Engineer: The target is a DUF4279 domain-containing protein from Verrucomicrobiaceae: MPTHTAYIYFGIQGDFDPYEFANRIKLSPDECVAKRANNPDHQIPKASLLRYAQVETFSDLIDIYELAERSIDILEPHLDSLISAIRDYDADPIFQVVLYYPVSEDISTPAFGFSKRVVSIIASTGASIDIDTYRL

The starting binder is a nanobody: QVKLEESGGGLVQAGRSLRLSCAASEHSSHIGLMGWFRQAPGKERESVAVILITSGSTSYADSVKGRFTISRDNAKKTLYLQMNSLKPEDTAVYYCAAFGDGKYRRVSWGQGTQVTVSS

Backbone model:
């Protein structure tokens, strides 16, 4: 039986030193990559990247409401410093949802949704929401 | 875009082992999940094993749990599938795939490698 896979993270990118950005926030990033650090000759990545509050699940029944609450629970204690850093570094924030679900005509895709609390906190950061789905 | 090339397939007797390799031709920071998939003649392609790139968490199809192991060598950018206790039902073309995790959808598939398990 196939298993659905999903994860959520709060992503930040921009033309700044990501280690300085991370030092402003008393939260360890799940990923921190400087601009061009992976391949300077081909300028990869083209911007510095950070990921925060990454949460994941493997489940036959994915609950995006619950997963988003878990991610926001990690961010919320650090929200003021996060908002300040996004502003001061002119960073580009994104609340990323990623879903990988099995190829089957008989299996419904997971329903998506966010609580009022989640929407309010995302909006306060200025982040866009992106939902990436892949059929396995 | 990542180019993927599988190797290690072949004809083996039931109960024996094979190890598949998937070499990536370039580095990409936008890969969220990699995995092995298989397609038997006349059947839909199915997920065999997947690995989340940042966490290393893995998931397996029920039919292969306890027999197959997915792993990745981060330094060499190589994905492996160790297939133990092979059964005739495991006969298929095995594909490596890489799936994105950003706002630009990207999926890359290898060419496939045949695994044939004789009874």
């Amino acid at each position: 039986m196939p298993t659905h896979t999903a994860y959520i993270y709060f992503g930040i990118q921009g033309d700044f030193d990501p280690y300085e950005f991370a030092n402003r926030i008393k939260l360890s990033p799940d990923e921190c990559v400087a601009k061009r650090a992976n391949n300077p000759d081909h300028q990869i990545p083209k911007a510095s990247l950070l990921r925060y509050a990454q949460v994941e699940t493997f489940s036959d029944l994915i609950d995006i409401y619950e997963l988003a609450e878990r991610s926001i629970d990690i961010l919320e204690p650090h929200l003021d410093s996060l908002i300040s850093a996004i502003r001061d570094y002119d960073a580009d924030p994104i609340f990323q949802v990623v879903l990988y679900y099995p190829v089957s005509e008989d299996i419904s895709t997971p329903a998506f949704g966010f609580s009022k609390r989640v929407v309010s906190i995302i909006a306060s950061t200025g982040a866009s929401i992106d939902i990436d789905t892949y059929r396995l | 875009q990542v180019k993927l090339e599988e190797s290690g397939g072949g004809l083996v007797q039931a109960g024996r082992s094979l190890r598949l390799s998937c070499a990536a031709s370039e580095h990409s920071s936008h890969i969220g999940l990699m995995g092995w998939f298989r397609q038997a003649p006349g059947k839909e392609r199915e997920s065999v094993a997947v690995i989340l790139i940042t966490s290393g968490s893995t998931s397996y199809a029920d039919s292969v749990k306890g027999r197959f192991t997915i792993s990745r060598d981060n330094a060499k950018k190589t994905l492996y599938l160790q297939m133990n206790s092979l059964k005739p039902e495991d006969t298929a073309v095995y594909y490596c795939a890489a799936f994105g995790d950003g706002k630009y959808r990207r999926v890359s598939w290898g060419q496939g490698t045949q695994v044939t398990v004789s009874s």

Where do they meet?

Analyst: On a group of target strands and nearby loops. The binder's CDR3 lies across target Y7, Y9, Y100 and Y134 and reaches R51 and D132, while CDR2 covers target E56 and F58. Numbering is sequential along each chain, not by an antibody scheme. Every structure and effect on binding here is computed, not measured.

Engineer: With the starting design as the reference, what does D101S/K103R do?

Analyst: In CDR3, D101 forms a salt bridge with target R51, hydrogen bonds to Y7 and, through its backbone, Y9, and touches V98. The K103 backbone bonds to target D130. The pair is predicted to weaken binding. S101 bonds to target Y7 and Y134 but loses the salt bridge, and R103 only grazes the target. The missing charge may matter, though this variant cannot separate the swaps.

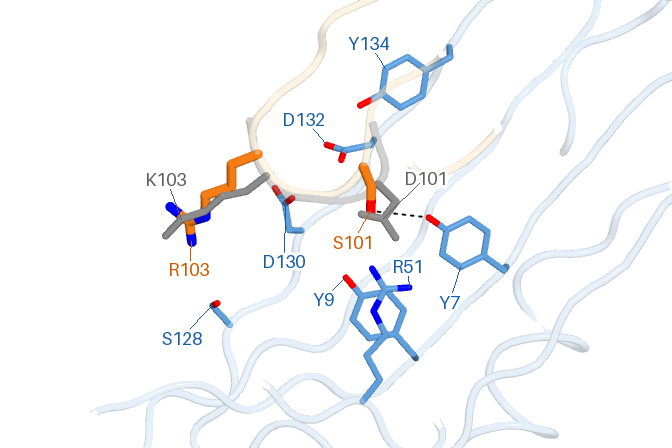
D101S/K103R near target Y7, R51 and D130, with old side chains gray, new ones orange and target residues blue. Throughout, dashed lines are the polar contacts of just the one model drawn; some don't hold up in repeat predictions, and the text doesn't count them.

Engineer: What about L52N?

Analyst: L52 in CDR2 rests against target T5, Y7, E56 and F58. The variant is far inferior by the score. It cannot be placed reliably, so its contacts are unknown. A polar amide probably substitutes poorly for leucine beside those aromatic rings.

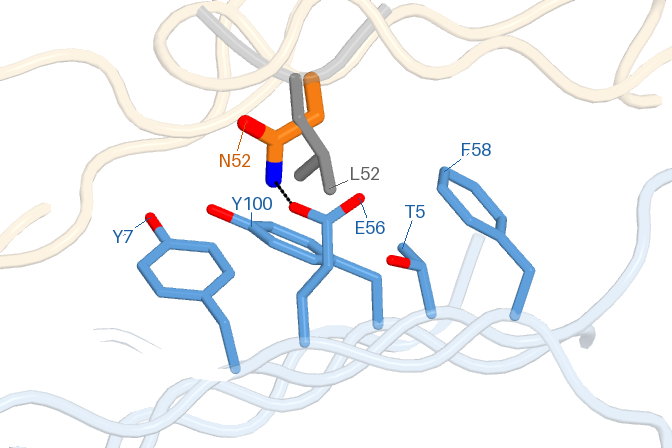
L52N with target T5, Y7, E56 and F58.

Engineer: And K103R alone?

Analyst: K103 again starts with its backbone bond to target D130. Predicted binding is essentially unchanged. Arginine lies against D130 without that bond, so either basic residue seems acceptable. This points to D101S as the cost in the earlier pair.

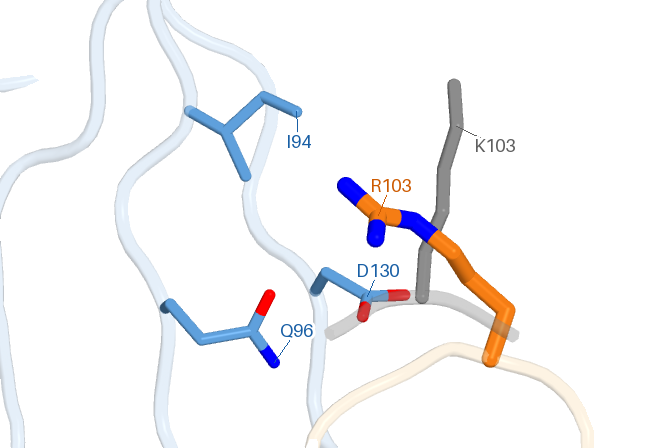
K103R beside target Q96 and D130.

Engineer: How does D101E fare?

Analyst: The aspartate contacts target Y7, Y9, R51 and V98. This swap is predicted to strengthen binding and enters the reference. Glutamate keeps the salt bridge and both touches and hydrogen bonds to Y7 and Y9, probably helped by its longer reach. Elsewhere, binder T54 trades target Q54 for D30 and R51, and binder L33 and L52 lose touch with target T5.

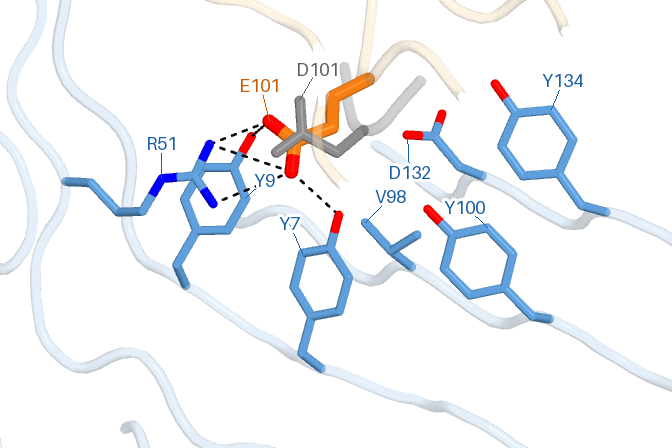
D101E among target Y7, Y9 and R51.

Engineer: What happens with T54V/E101S?

Analyst: T54 in CDR2 now touches target D30 and bonds to R51, while E101 engages target Y7, Y9 and R51. Together the swaps are predicted to weaken binding greatly. V54 sits against target E31 and R51, and S101 retains only a bond to Y9. Losing the acid is a plausible cause, but valine's share is not isolated here.

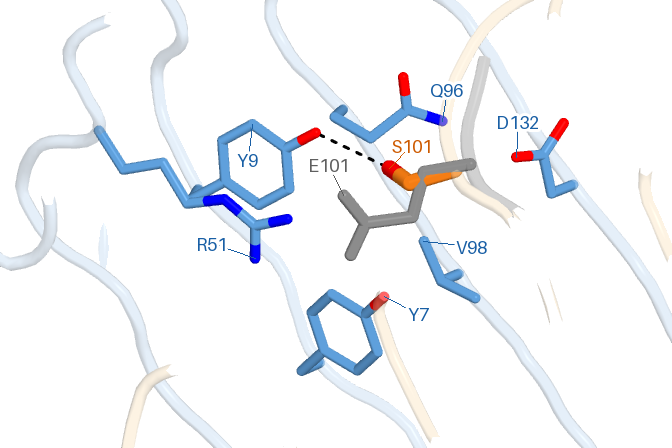
E101S with target Y7, Y9 and R51.

Engineer: And S57Y/F99V?

Analyst: S57 in CDR2 bonds to target E56 and touches F58. F99 in CDR3 nestles against target Y100, Y134 and L136. By the score, this variant is far inferior, and no dependable arrangement emerges. Valine may leave the aromatic patch underfilled, tyrosine may crowd CDR2, or both.

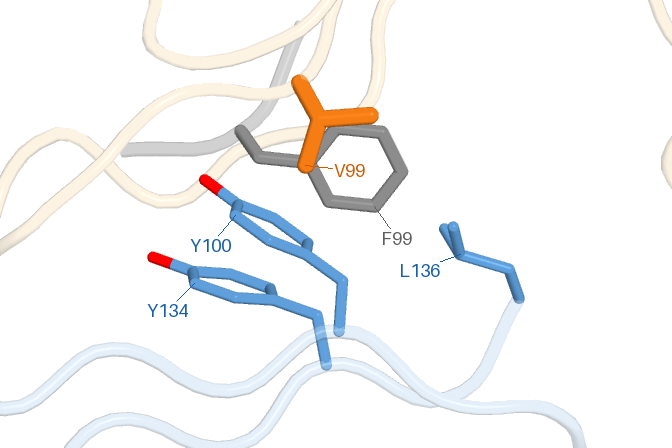
F99V near target Y100, Y134 and L136.

Engineer: What does G32R do in CDR1?

Analyst: G32 only brushes target Y7 and Y100. Arginine is predicted to weaken binding sharply. It touches Y7 and forms a salt bridge with target E31, but also brings positive charge up against target R51. Binder T54 loses its contacts with D30 and R51. Repulsion and crowding probably outweigh the new bridge.

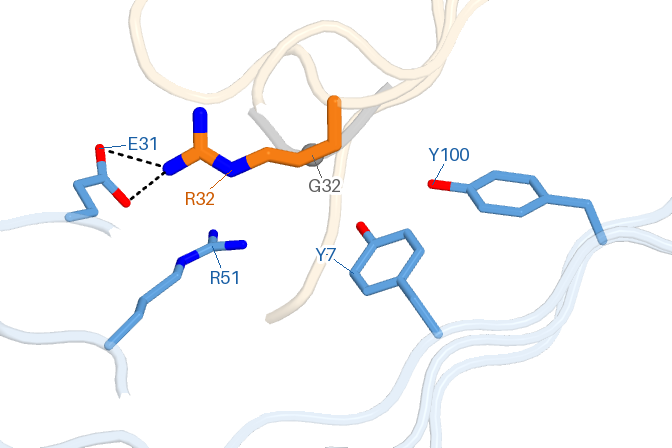
G32R beside target Y7, E31 and R51.

Engineer: How about T54V by itself?

Analyst: Threonine touches target D30 and R51, hydrogen bonding to the latter. Valine is superior by the score and joins D101E in the reference. It gives up the bond but fits against target D30, E31 and R51, plausibly using the carbon portions of those charged side chains. That implicates E101S in the large drop with T54V/E101S.

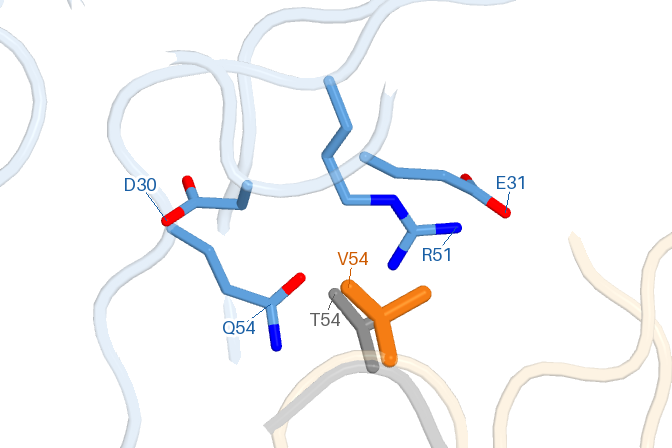
T54V with target D30, E31 and R51.

Engineer: What comes of G32D/S59R?

Analyst: G32 skims target Y7 and Y100, and S59 in CDR2 touches target F58. The result is far inferior by the score. R59 still touches F58. D32 bonds to Y7 and pairs with target R51, while binder E101 loses Y7, suggesting that the acids compete. Neither swap is isolated, but both charges tried at position 32 accompany disturbed neighboring contacts, so space may be the issue.

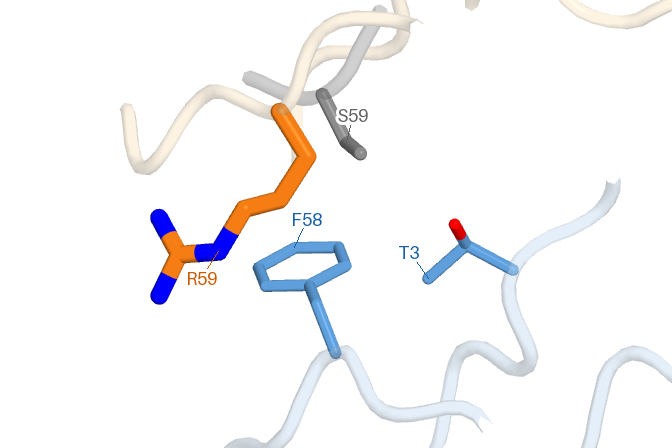
S59R near target T3 and F58.

Engineer: And H27F/L33I, both in CDR1?

Analyst: In the reference, H27 touches and bonds to target H42, and L33 leans on target Y100. These swaps are predicted to weaken binding. F27 finds no lasting partner, and I33 contacts target T5 and Y7 instead of Y100. Either the lost histidine bond or the altered branching could be responsible.

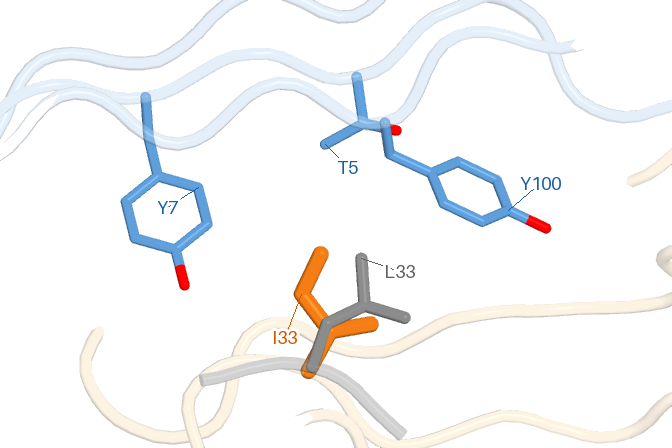
L33I among target T5, Y7 and Y100.

Engineer: What about S57G?

Analyst: Serine bonds to target E56 and lies against F58. The variant is level by the score, so the reference stays. Glycine hardly reaches either residue, suggesting that the serine contacts add little.

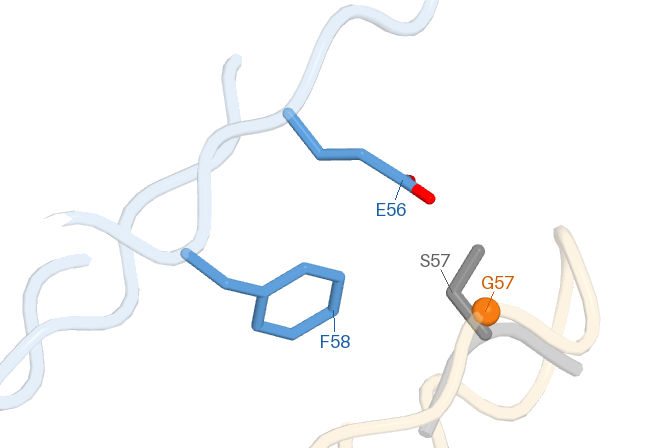
S57G beside target E56 and F58.

Engineer: And combined as S57G/R106H?

Analyst: Besides those serine contacts, this involves R106 in CDR3, whose backbone bonds to target Y134. Predicted binding again holds steady, and neither swap is kept. G57 makes only faint contact, binder A61 picks up target P2, and H106 preserves the backbone bond, which apparently needs no particular side chain.

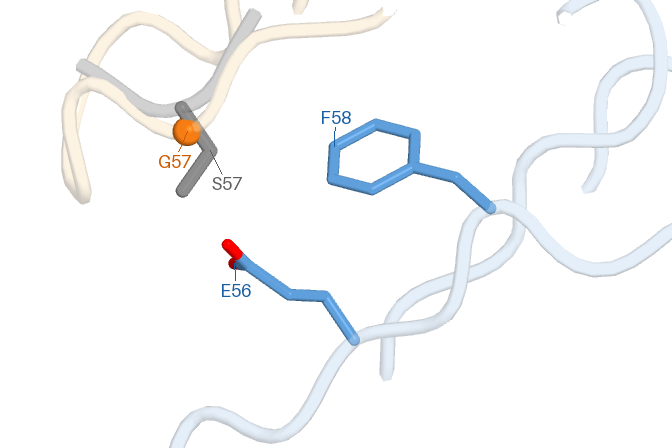
S57G, from S57G/R106H, with target E56 and F58.

Engineer: How does R105G compare?

Analyst: R105 in CDR3 rests on target D132. The swap is predicted neither to strengthen nor to weaken binding appreciably, and is not carried forward. Glycine just grazes target Y134, and binder R106 loses its backbone bond there. Both lost contacts appear dispensable.

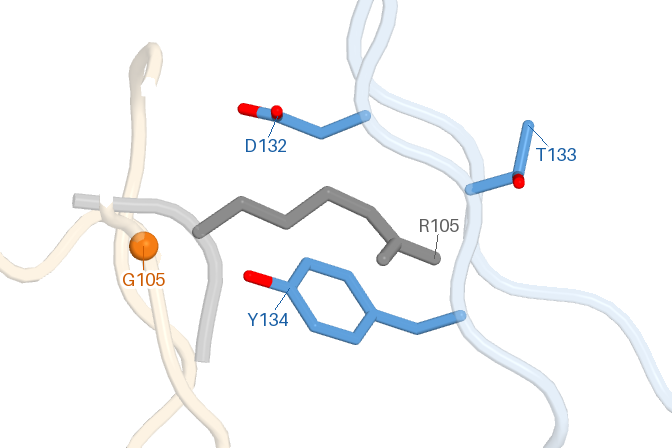
R105G near target D132, T133 and Y134.

Engineer: What does S28N/R106G give?

Analyst: S28 in CDR1 lightly brushes target I44, and R106 has its backbone bond to target Y134. The pair is predicted to strengthen binding, and this variant becomes the reference. N28 has no stable contact, while G106 keeps the bond. Binder E26 gains hydrogen bonds to target N39 and H42, so the loops may settle differently. The swapped residues' own contacts do not explain the gain, and neither can take sole credit.

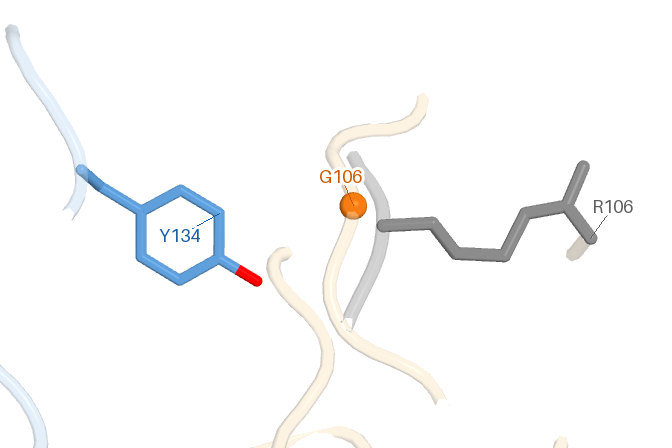
R106G beside target Y134.

Engineer: And G100Y/V107Y in CDR3?

Analyst: Binder G100 bonds through its backbone to target Y134, which V107 scarcely reaches. The variant is inferior by the score. The backbone bond survives and Y107 lies against Y134, but binder E26 loses target N39 and H42. Added bulk from either swap may shift the binder away from that loop.

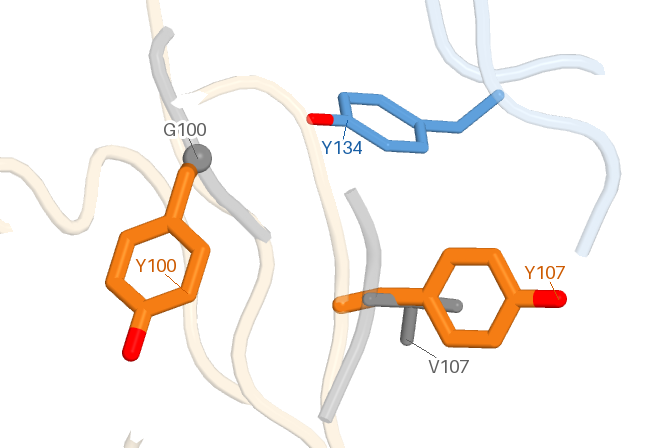
G100Y/V107Y with target Y134.

Engineer: What about H30M?

Analyst: H30 in CDR1 has only glancing contact with target Q13 and L49. Predicted binding stays about the same, as does the reference. Methionine skims target Y9, Q13 and R51, probably too loosely to matter. New contacts from binder N28 to target K46 and binder R105 to target T133 bring no clear benefit.

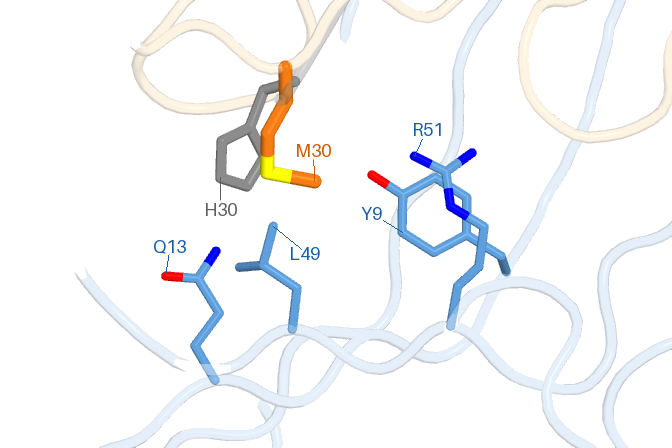
H30M near target Y9, Q13, L49 and R51.

Engineer: Which design is best overall?

Analyst: The one carrying S28N/T54V/D101E/R106G. It is far superior to the start by the score, and its interface is predicted with confidence. Its sequence is: QVKLEESGGGLVQAGRSLRLSCAASEHNSHIGLMGWFRQAPGKERESVAVILIVSGSTSYADSVKGRFTISRDNAKKTLYLQMNSLKPEDTAVYYCAAFGEGKYRGVSWGQGTQVTVSS

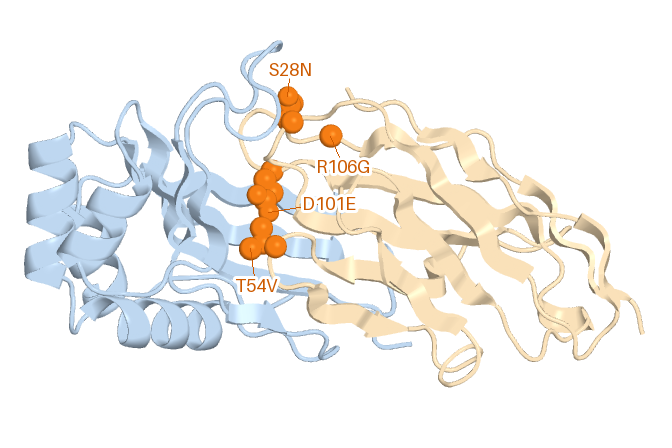
The whole final complex, with the target pale blue, the binder pale orange and side chains that differ from the start as orange spheres.

Engineer: So what does this target want from a binder?

Analyst: The predictions favor an acid at binder position 101, preferably glutamate, to engage target Y7, Y9 and R51 together. They favor valine over threonine at binder 54, against target D30, E31 and R51. They support keeping hydrophobic binder L52 against target Y7 and F58. Less directly, since those swaps came in pairs, they support binder L33 against target Y100 and binder F99 against target Y100, Y134 and L136. Binder N28 and G106 are favored as a pair, with E26 reaching target N39 and H42.

The changes to avoid are serine at binder 101, asparagine at 52 and arginine at 32, where glycine looks safest. Paired tyrosines at 100 and 107 are also disfavored. Binder positions 30, 57, 103 and 105 tolerate the single swaps tried. A new salt bridge or aromatic contact is not enough to improve predicted binding, so judge each alongside the contacts it displaces.